Substitutions in a nanobody designed against a Papaver ubiquitin-like protein

The target is a ubiquitin-like domain-containing protein from Papaver, possibly a single domain of it.

Target sequence: MSGNPGEATEHAGFISLKIKSNDGIEVFFWTKRNIKLLKLMIAYCDRKELDINTIVFLMDGTAIKAEQTPDELQLEDGDEIDAFEQQI

Starting nanobody, numbered sequentially along the chain: QVQLVESGGGLVQPGGSLRLSCAASGIILSIYIVGWYRQAPGKQRELVARSYVSGSTDYADSVKGRFTISRDNDKSTVYLQMNSLKPEDTAVYYCNIKREVLGVIVREGSWGQGTQVTVSS

Predicted starting complex, target first:
Amino acid sequence: MSGNPGEATEHAGFISLKIKSNDGIEVFFWTKRNIKLLKLMIAYCDRKELDINTIVFLMDGTAIKAEQTPDELQLEDGDEIDAFEQQI
Amino acid sequence: QVQLVESGGGLVQPGGSLRLSCAASGIILSIYIVGWYRQAPGKQRELVARSYVSGSTDYADSVKGRFTISRDNDKSTVYLQMNSLKPEDTAVYYCNIKREVLGVIVREGSWGQGTQVTVSS
Repeated sequence: MSGNPGEATEHAGFISLKIKSNDGIEVFFWTKRNIKLLKLMIAYCDRKELDINTIVFLMDGTAIKAEQTPDELQLEDGDEIDAFEQQI
Repeated sequence: QVQLVESGGGLVQPGGSLRLSCAASGIILSIYIVGWYRQAPGKQRELVARSYVSGSTDYADSVKGRFTISRDNDKSTVYLQMNSLKPEDTAVYYCNIKREVLGVIVREGSWGQGTQVTVSS
């Protein structure tokens, strides 16, 4: 079983998502399926003390847009999102 | 960087009591959701007790009336008072803190090593 089912079930109505940076550090989140992913991105950057404008978020190699929701991307409990720093 | 250190576990007979501590050095506990979890060998980690920022608490059905979560914000420490212990409470116990940001819940630390609780007659 991937993920941590005990943590997922403790937040009824939420799915668990994992964001992994290229340094291998994983951050765990719980969110409703209809919330805009911008809020997840903000929460990640706040936790990591990063400038959101320097981070690209990918699902299976495809960039995630801030206005999309977990429902629109058909994200499932335990899904993994990759975060990369842009070279600016 | 948040570091969580669990302590207070041990060997105890059924009906006994233990008080677990979770030291969360360097953080202001009052703004966090705090929780105790346990994992028995070969089983998944499960929520035992949670304390919300509002002060409300939530307990697994199996421990209601026997366990009490509390916190001492001045010491940045979370406690789990465990009374009337049973063999099924045997597990490694872990603490965890989470924060809500814009409706998204974030775990604020890695799992620690935990503290072993063993209840056997």

All structures and changes in binding described here are computational predictions, not laboratory measurements.

1. V104Q and E108N, both in the binder's CDR3, sharply decrease predicted affinity relative to the starting design, which serves as the reference. V104 originally sits among target F29, K39, L40 and A43, and E108 forms a salt bridge with target R47. The variant cannot be placed reliably on the target. Putting an amide in a largely nonpolar site and removing a charge pair could both contribute.

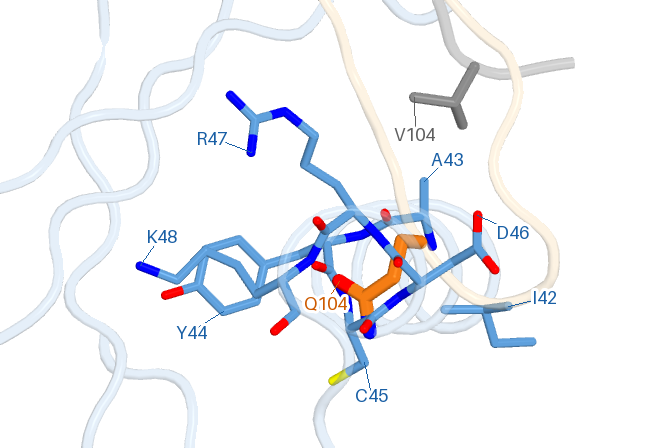
V104Q overlaid on the reference pose near target A43 and R47, with the old side chain gray, the new one orange and target residues blue. Throughout, dashed lines are the polar contacts of just the one model drawn; the discussion ignores those that don't recur across predictions.

2. With L102V in CDR3, predicted affinity is essentially unchanged, and the reference stays. Leucine rests against target K39 and I42, whereas the shorter valine only grazes K39 and I35. The nanobody repositions, losing hydrogen bonds from its Y37 and R50 to target E10 but gaining others, from G103 to target K32 and from R107 to target S16. These exchanges may offset one another.

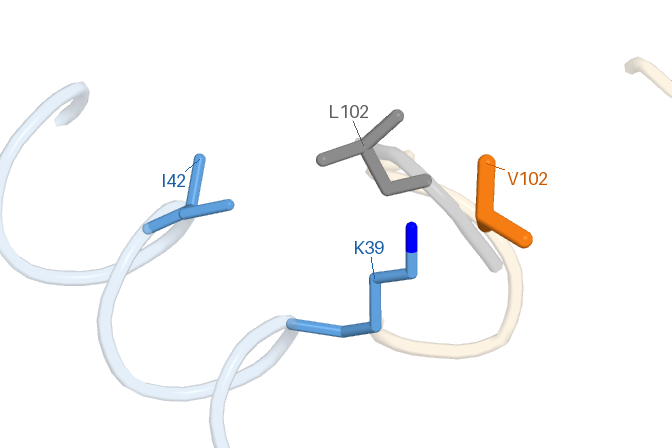
L102V beside target K39 and I42.

3. The L102E design underperforms the reference in silico. No dependable complex emerges to show what replaces leucine's contacts. Although glutamate could in principle pair with target K39, the result suggests that nonpolar contact with I42 and the hydrocarbon stem of K39 suits this site better.

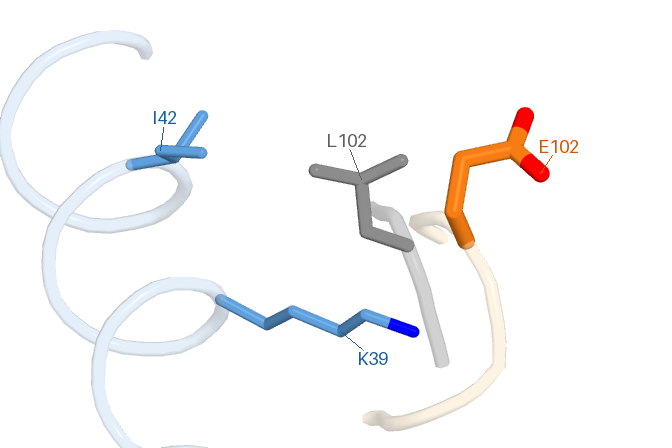
L102E overlaid on the reference pose, with target K39 and I42.

4. A design combining K98R and V106P in CDR3 is predicted to bind about as well as the reference, and is not retained. Arginine keeps lysine's contact with target W30 but loses its salt bridge to target E10 and hydrogen bond to target H11. Proline, like valine, lies against target F29 and R47. The lost polar contacts appear dispensable in this combination.

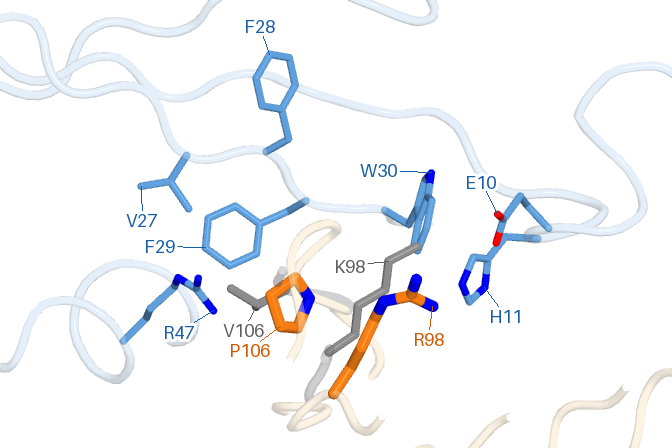
K98R and V106P among target E10, H11, F29, W30 and R47.

5. V106P alone also leaves predicted affinity about level, so the reference is kept. Proline again preserves the contacts with target F29 and R47, suggesting that either compact nonpolar residue serves. Elsewhere, hydrogen bonds from binder Y37 and R50 to target E10 disappear, while R50 gains a salt bridge to target E7. Comparison with design 4 implies that K98R has little effect on this background.

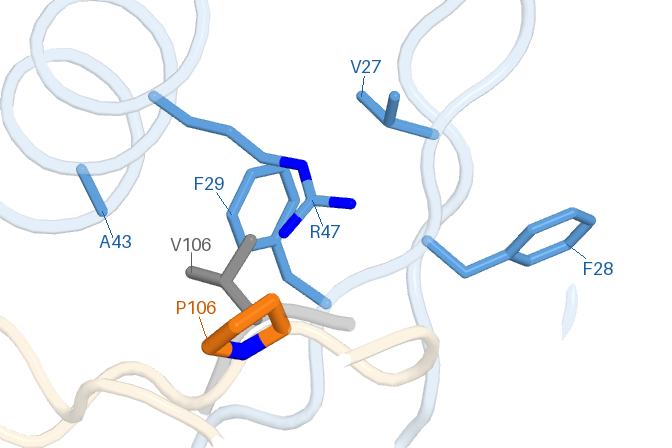
V106P next to target F29 and R47.

6. Pairing L102E with the adjacent G103I gives a design predicted to bind much worse than the reference. Its binding mode is unresolved. In the reference, G103 lightly brushes target F14, W30 and I35. The decline exceeds that of L102E alone, so isoleucine probably adds a penalty, through crowding or by restricting a backbone that glycine leaves flexible.

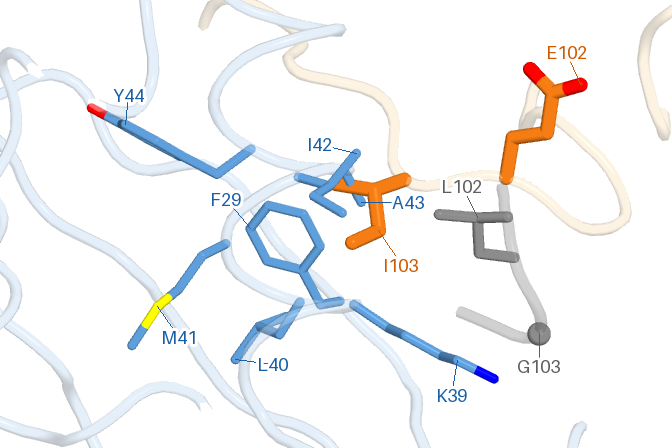
L102E and G103I overlaid on the reference pose near target F29, K39, I42 and A43.

7. G103L by itself decreases predicted affinity. Leucine might be expected to extend glycine's faint contacts with the nonpolar target residues F14, W30 and I35, but the model finds no convincing arrangement. As with isoleucine, the loop may lack the room or the backbone geometry for a bulky side chain.

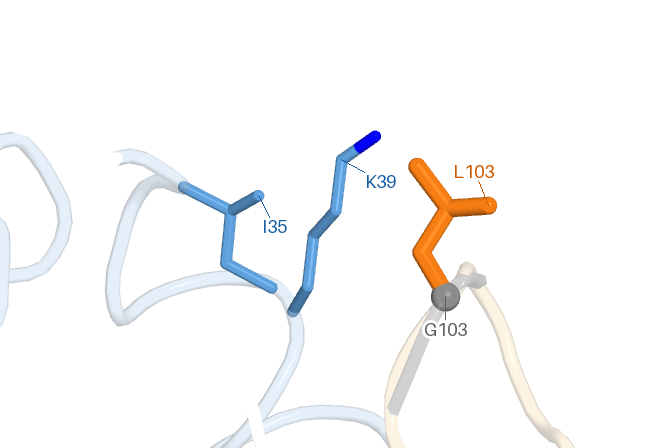
G103L near target I35 and K39.

8. The L102W and G103I design underperforms the reference by a wide margin in silico. It enlarges both the residue facing target K39 and I42 and the glycine near target W30, and the resulting complex is too uncertain to interpret. Because G103I is already suspect, this says little about tryptophan at position 102.

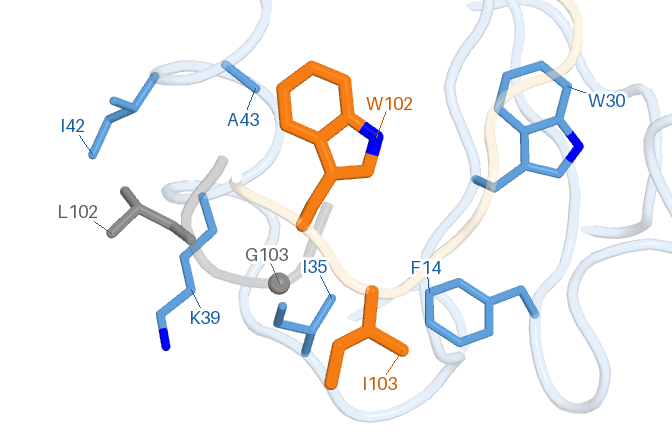
L102W and G103I overlaid on the reference pose, with target F14, W30, I35, K39 and I42.

9. Predicted affinity decreases steeply with I105K in CDR3. The original isoleucine nestles against target H11, F14 and W30, and its main chain hydrogen-bonds to that of W30, in a target strand. Lysine yields no trustworthy placement. A flexible, charged side chain is probably a poor match for this aromatic surface.

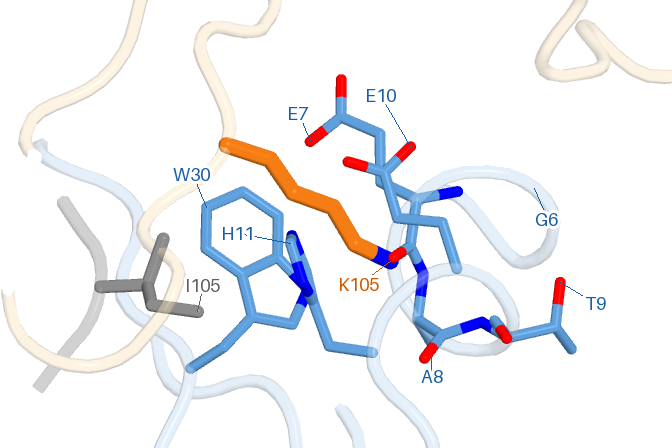
I105K overlaid on the reference pose near target E10, H11 and W30.

10. R107H, also in CDR3, is predicted to bind far worse. In the reference, arginine lies along target F28 and W30, forms a salt bridge with target E7 and makes a backbone hydrogen bond with F28. The variant's contacts cannot be assigned. Histidine is shorter and mostly uncharged, and may be unable to cover the rings while reaching a polar partner.

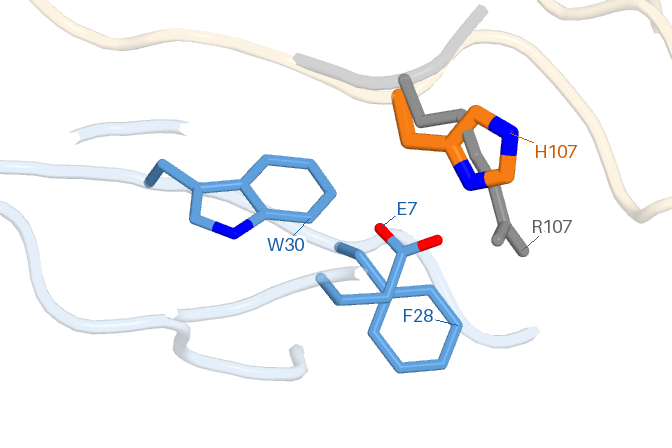
R107H with target E7, F28 and W30.

11. Together, L102P and E108T cause a large decrease in predicted affinity, leaving no well-defined complex. Proline constrains the loop where leucine meets target K39 and I42, and threonine cannot reproduce the salt bridge to target R47. Either substitution could be responsible.

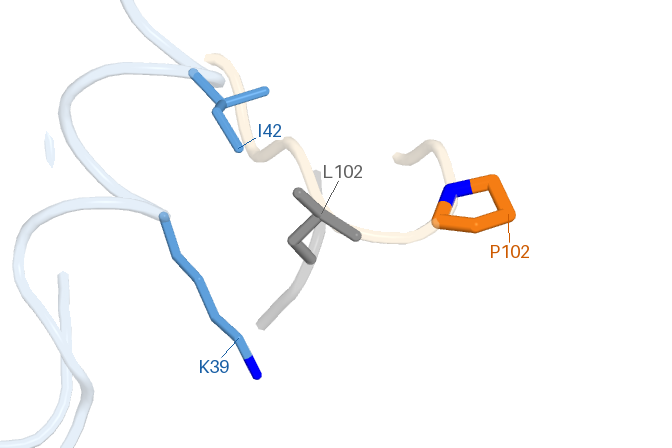
L102P overlaid on the reference pose beside target K39 and I42.

12. The V104T design strongly underperforms in silico, and its position on the target is uncertain. Threonine has nearly the shape of valine, with a hydroxyl replacing one methyl. The likely problem is therefore polarity: burying a hydroxyl among target F29, K39, L40 and A43 would cost its hydration. This is also consistent with design 1, which places glutamine here.

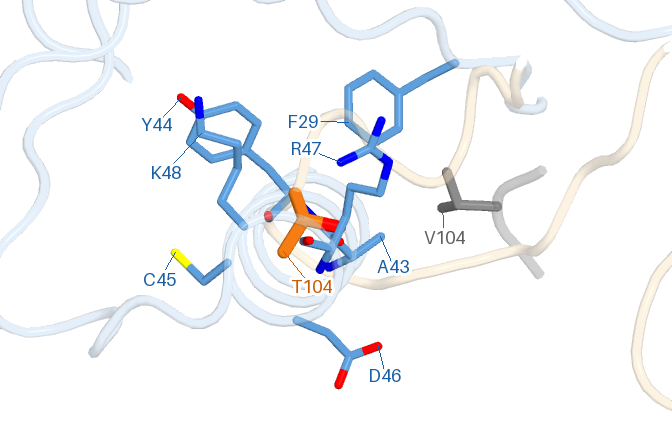
V104T overlaid on the reference pose near target F29, A43 and R47.

13. With G103L and G109N, the nanobody is predicted to bind much worse than the reference. Both CDR3 glycines make only marginal contacts, G109 with target R47, and no reliable structure is obtained once they are replaced. The drop is greater than for G103L alone, suggesting that position 109 also benefits from glycine's small size or flexibility.

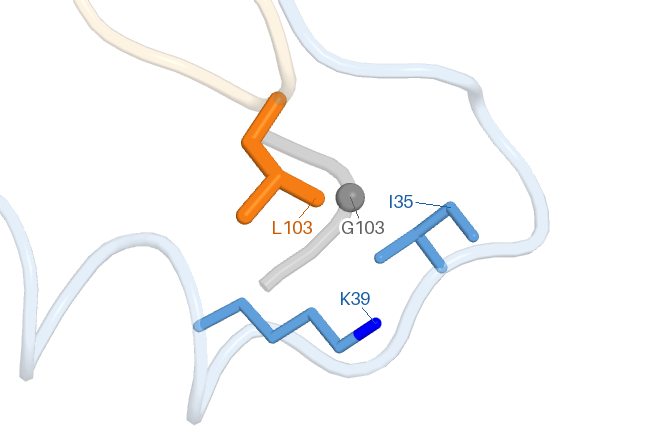
G103L alongside target I35 and K39.

14. The design carrying Y52F in CDR2 and L102Y in CDR3 outperforms the reference in silico and replaces it. Position 52 has no persistent target contact before or after. Tyrosine retains the contacts with target K39 and I42, where its ring may offer a broader nonpolar face. Binder R107 gains a hydrogen bond to target S16 and contact with F29, while binder K98 loses its polar links to target E10 and H11. Neither substitution is tested alone, so the gain belongs to the pair.

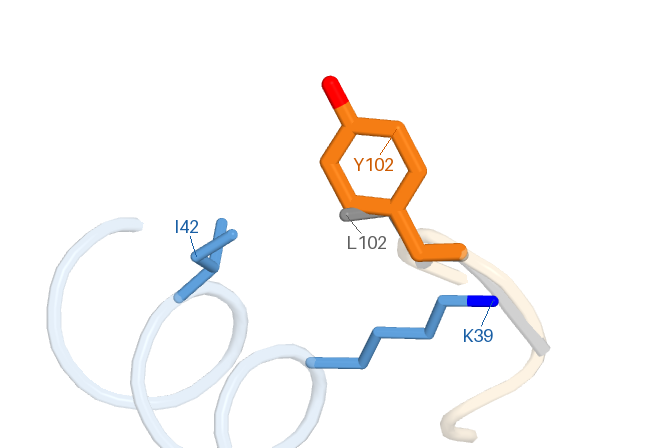
L102Y against target K39 and I42.

15. Relative to this new reference, R107L greatly decreases predicted affinity. Leucine keeps the backbone hydrogen bond to target F28 and still touches F28 and W30, but loses the S16 hydrogen bond and the F29 contact. The nanobody also moves, breaking the salt bridge from its R99 to target D46 and the contact of V104 with target A43. Together with R107H, this suggests that arginine's length and polar tip both matter.

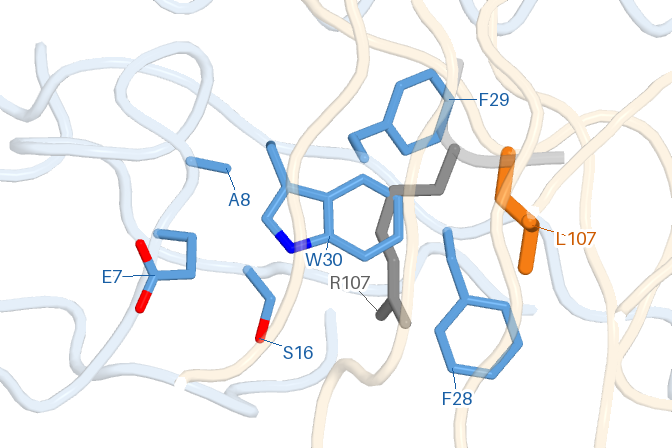
R107L among target S16, F28, F29 and W30.

16. I105M with E108Y is predicted to bind worse than the reference. Methionine maintains the side-chain and backbone contacts with target W30 but trades F14 for H11. Tyrosine leans on target R47 without replacing the salt bridge. Binder K98 recovers its links to target E10 and H11, yet binder R99, Y102 and V104 lose contacts with target D46, K39 and A43, respectively. A looser hold on that helix may explain the decline, which cannot be assigned to one substitution.

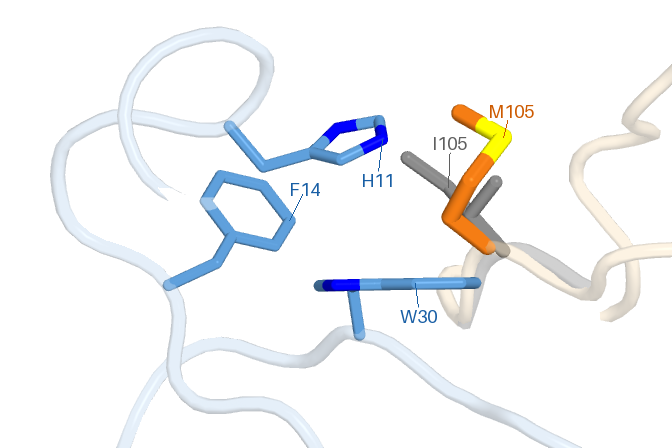
I105M with target H11, F14 and W30.

17. I33L, in CDR1, produces a large increase in predicted affinity, and this design becomes the reference. Neither isoleucine nor leucine makes sustained contact with the target, but binder F52 now rests against target F14. The effect is presumably indirect: leucine's different branching may help position F52 or support CDR3. The contacts alone do not establish why the gain is so large.

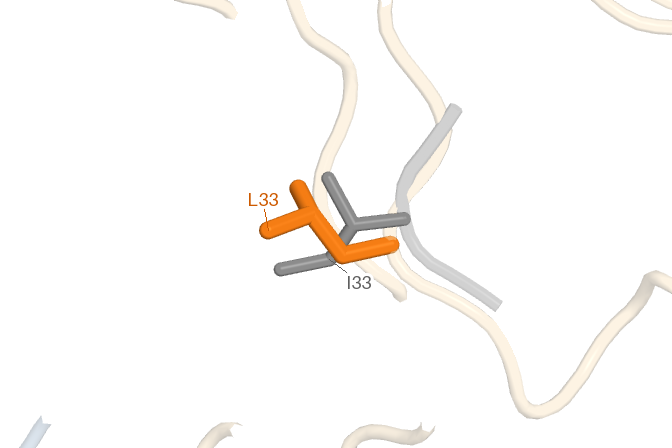
I33L, with no target residue close enough to be drawn.

18. Combining I105T and R107M gives a design that substantially underperforms the new reference in silico and has no credible binding mode. Threonine brings a hydroxyl to the site against target F14 and W30, while methionine lacks the tip with which arginine hydrogen-bonds to target S16. Both concerns fit earlier results at these positions, but their contributions cannot be separated.

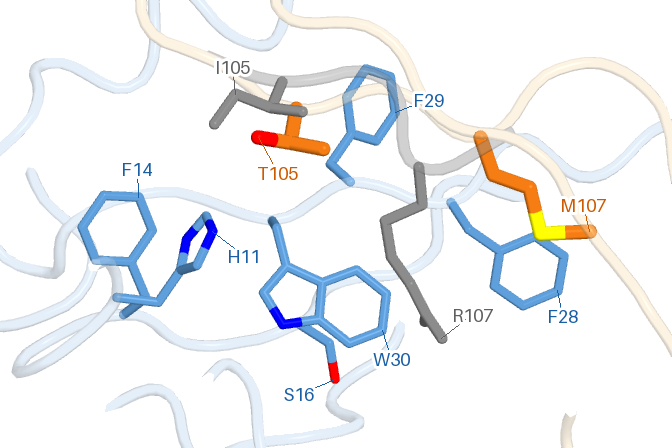
I105T and R107M near target F14, S16, F28, F29 and W30.

19. Predicted affinity decreases markedly with V101M and E108S in CDR3. In the reference, V101 touches target A43 and E108 pairs with target R47, but the variant's geometry is indeterminate. Methionine may be too long for its place against the helix, and serine removes the charge pair. The reference is retained.

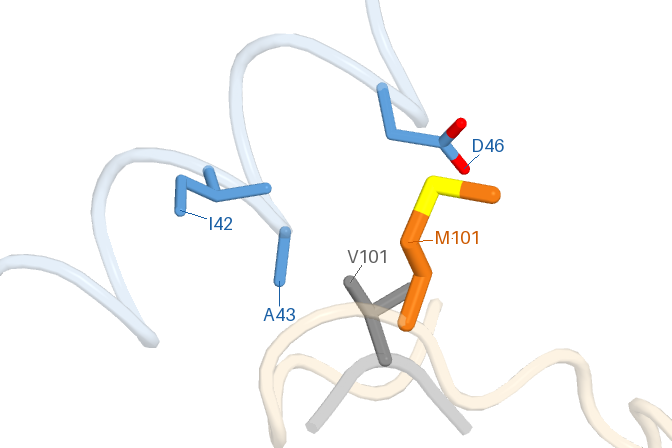
V101M overlaid on the reference pose near target I42, A43 and D46.

The best design overall is design 17, which carries I33L, Y52F and L102Y. It is predicted to bind far better than the starting nanobody, with a confidently modelled interface.

Final sequence: QVQLVESGGGLVQPGGSLRLSCAASGIILSIYLVGWYRQAPGKQRELVARSFVSGSTDYADSVKGRFTISRDNDKSTVYLQMNSLKPEDTAVYYCNIKREVYGVIVREGSWGQGTQVTVSS

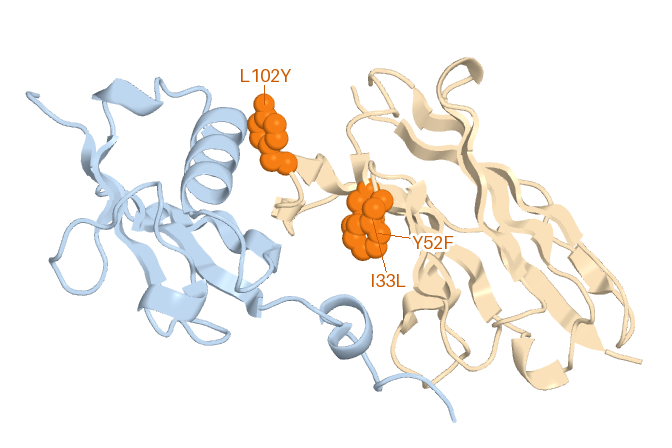
The final complex, with the target pale blue, the binder pale orange and side chains that differ from the start as orange spheres.

The predictions favor a binder whose CDR3 pairs with the target strand at F28 to W30 while covering the neighboring helix from K39 to R47. Along the strand, binder positions 105 and 107 supply backbone hydrogen bonds. Position 105 suits a nonpolar isoleucine against target F14 and W30, and 107 suits an arginine that spans the aromatic rings and reaches target S16. Between strand and helix, 104 favors a small, wholly nonpolar valine, while 106 accepts valine or proline. On the helix, the best design places binder V101 and Y102 against target A43, K39 and I42, with salt bridges from binder R99 and E108 to target D46 and R47. Every design replacing E108 fares worse, although each also carries another substitution. Outside CDR3, leucine at 33 is favored and accompanies contact between binder F52 and target F14, whereas individual polar contacts to target E10 and H11 appear negotiable.

The predictions disfavor polar side chains at binder positions 104 and 105, an acid at 102, bulk in place of G103 and probably G109, and the tested replacements of R107.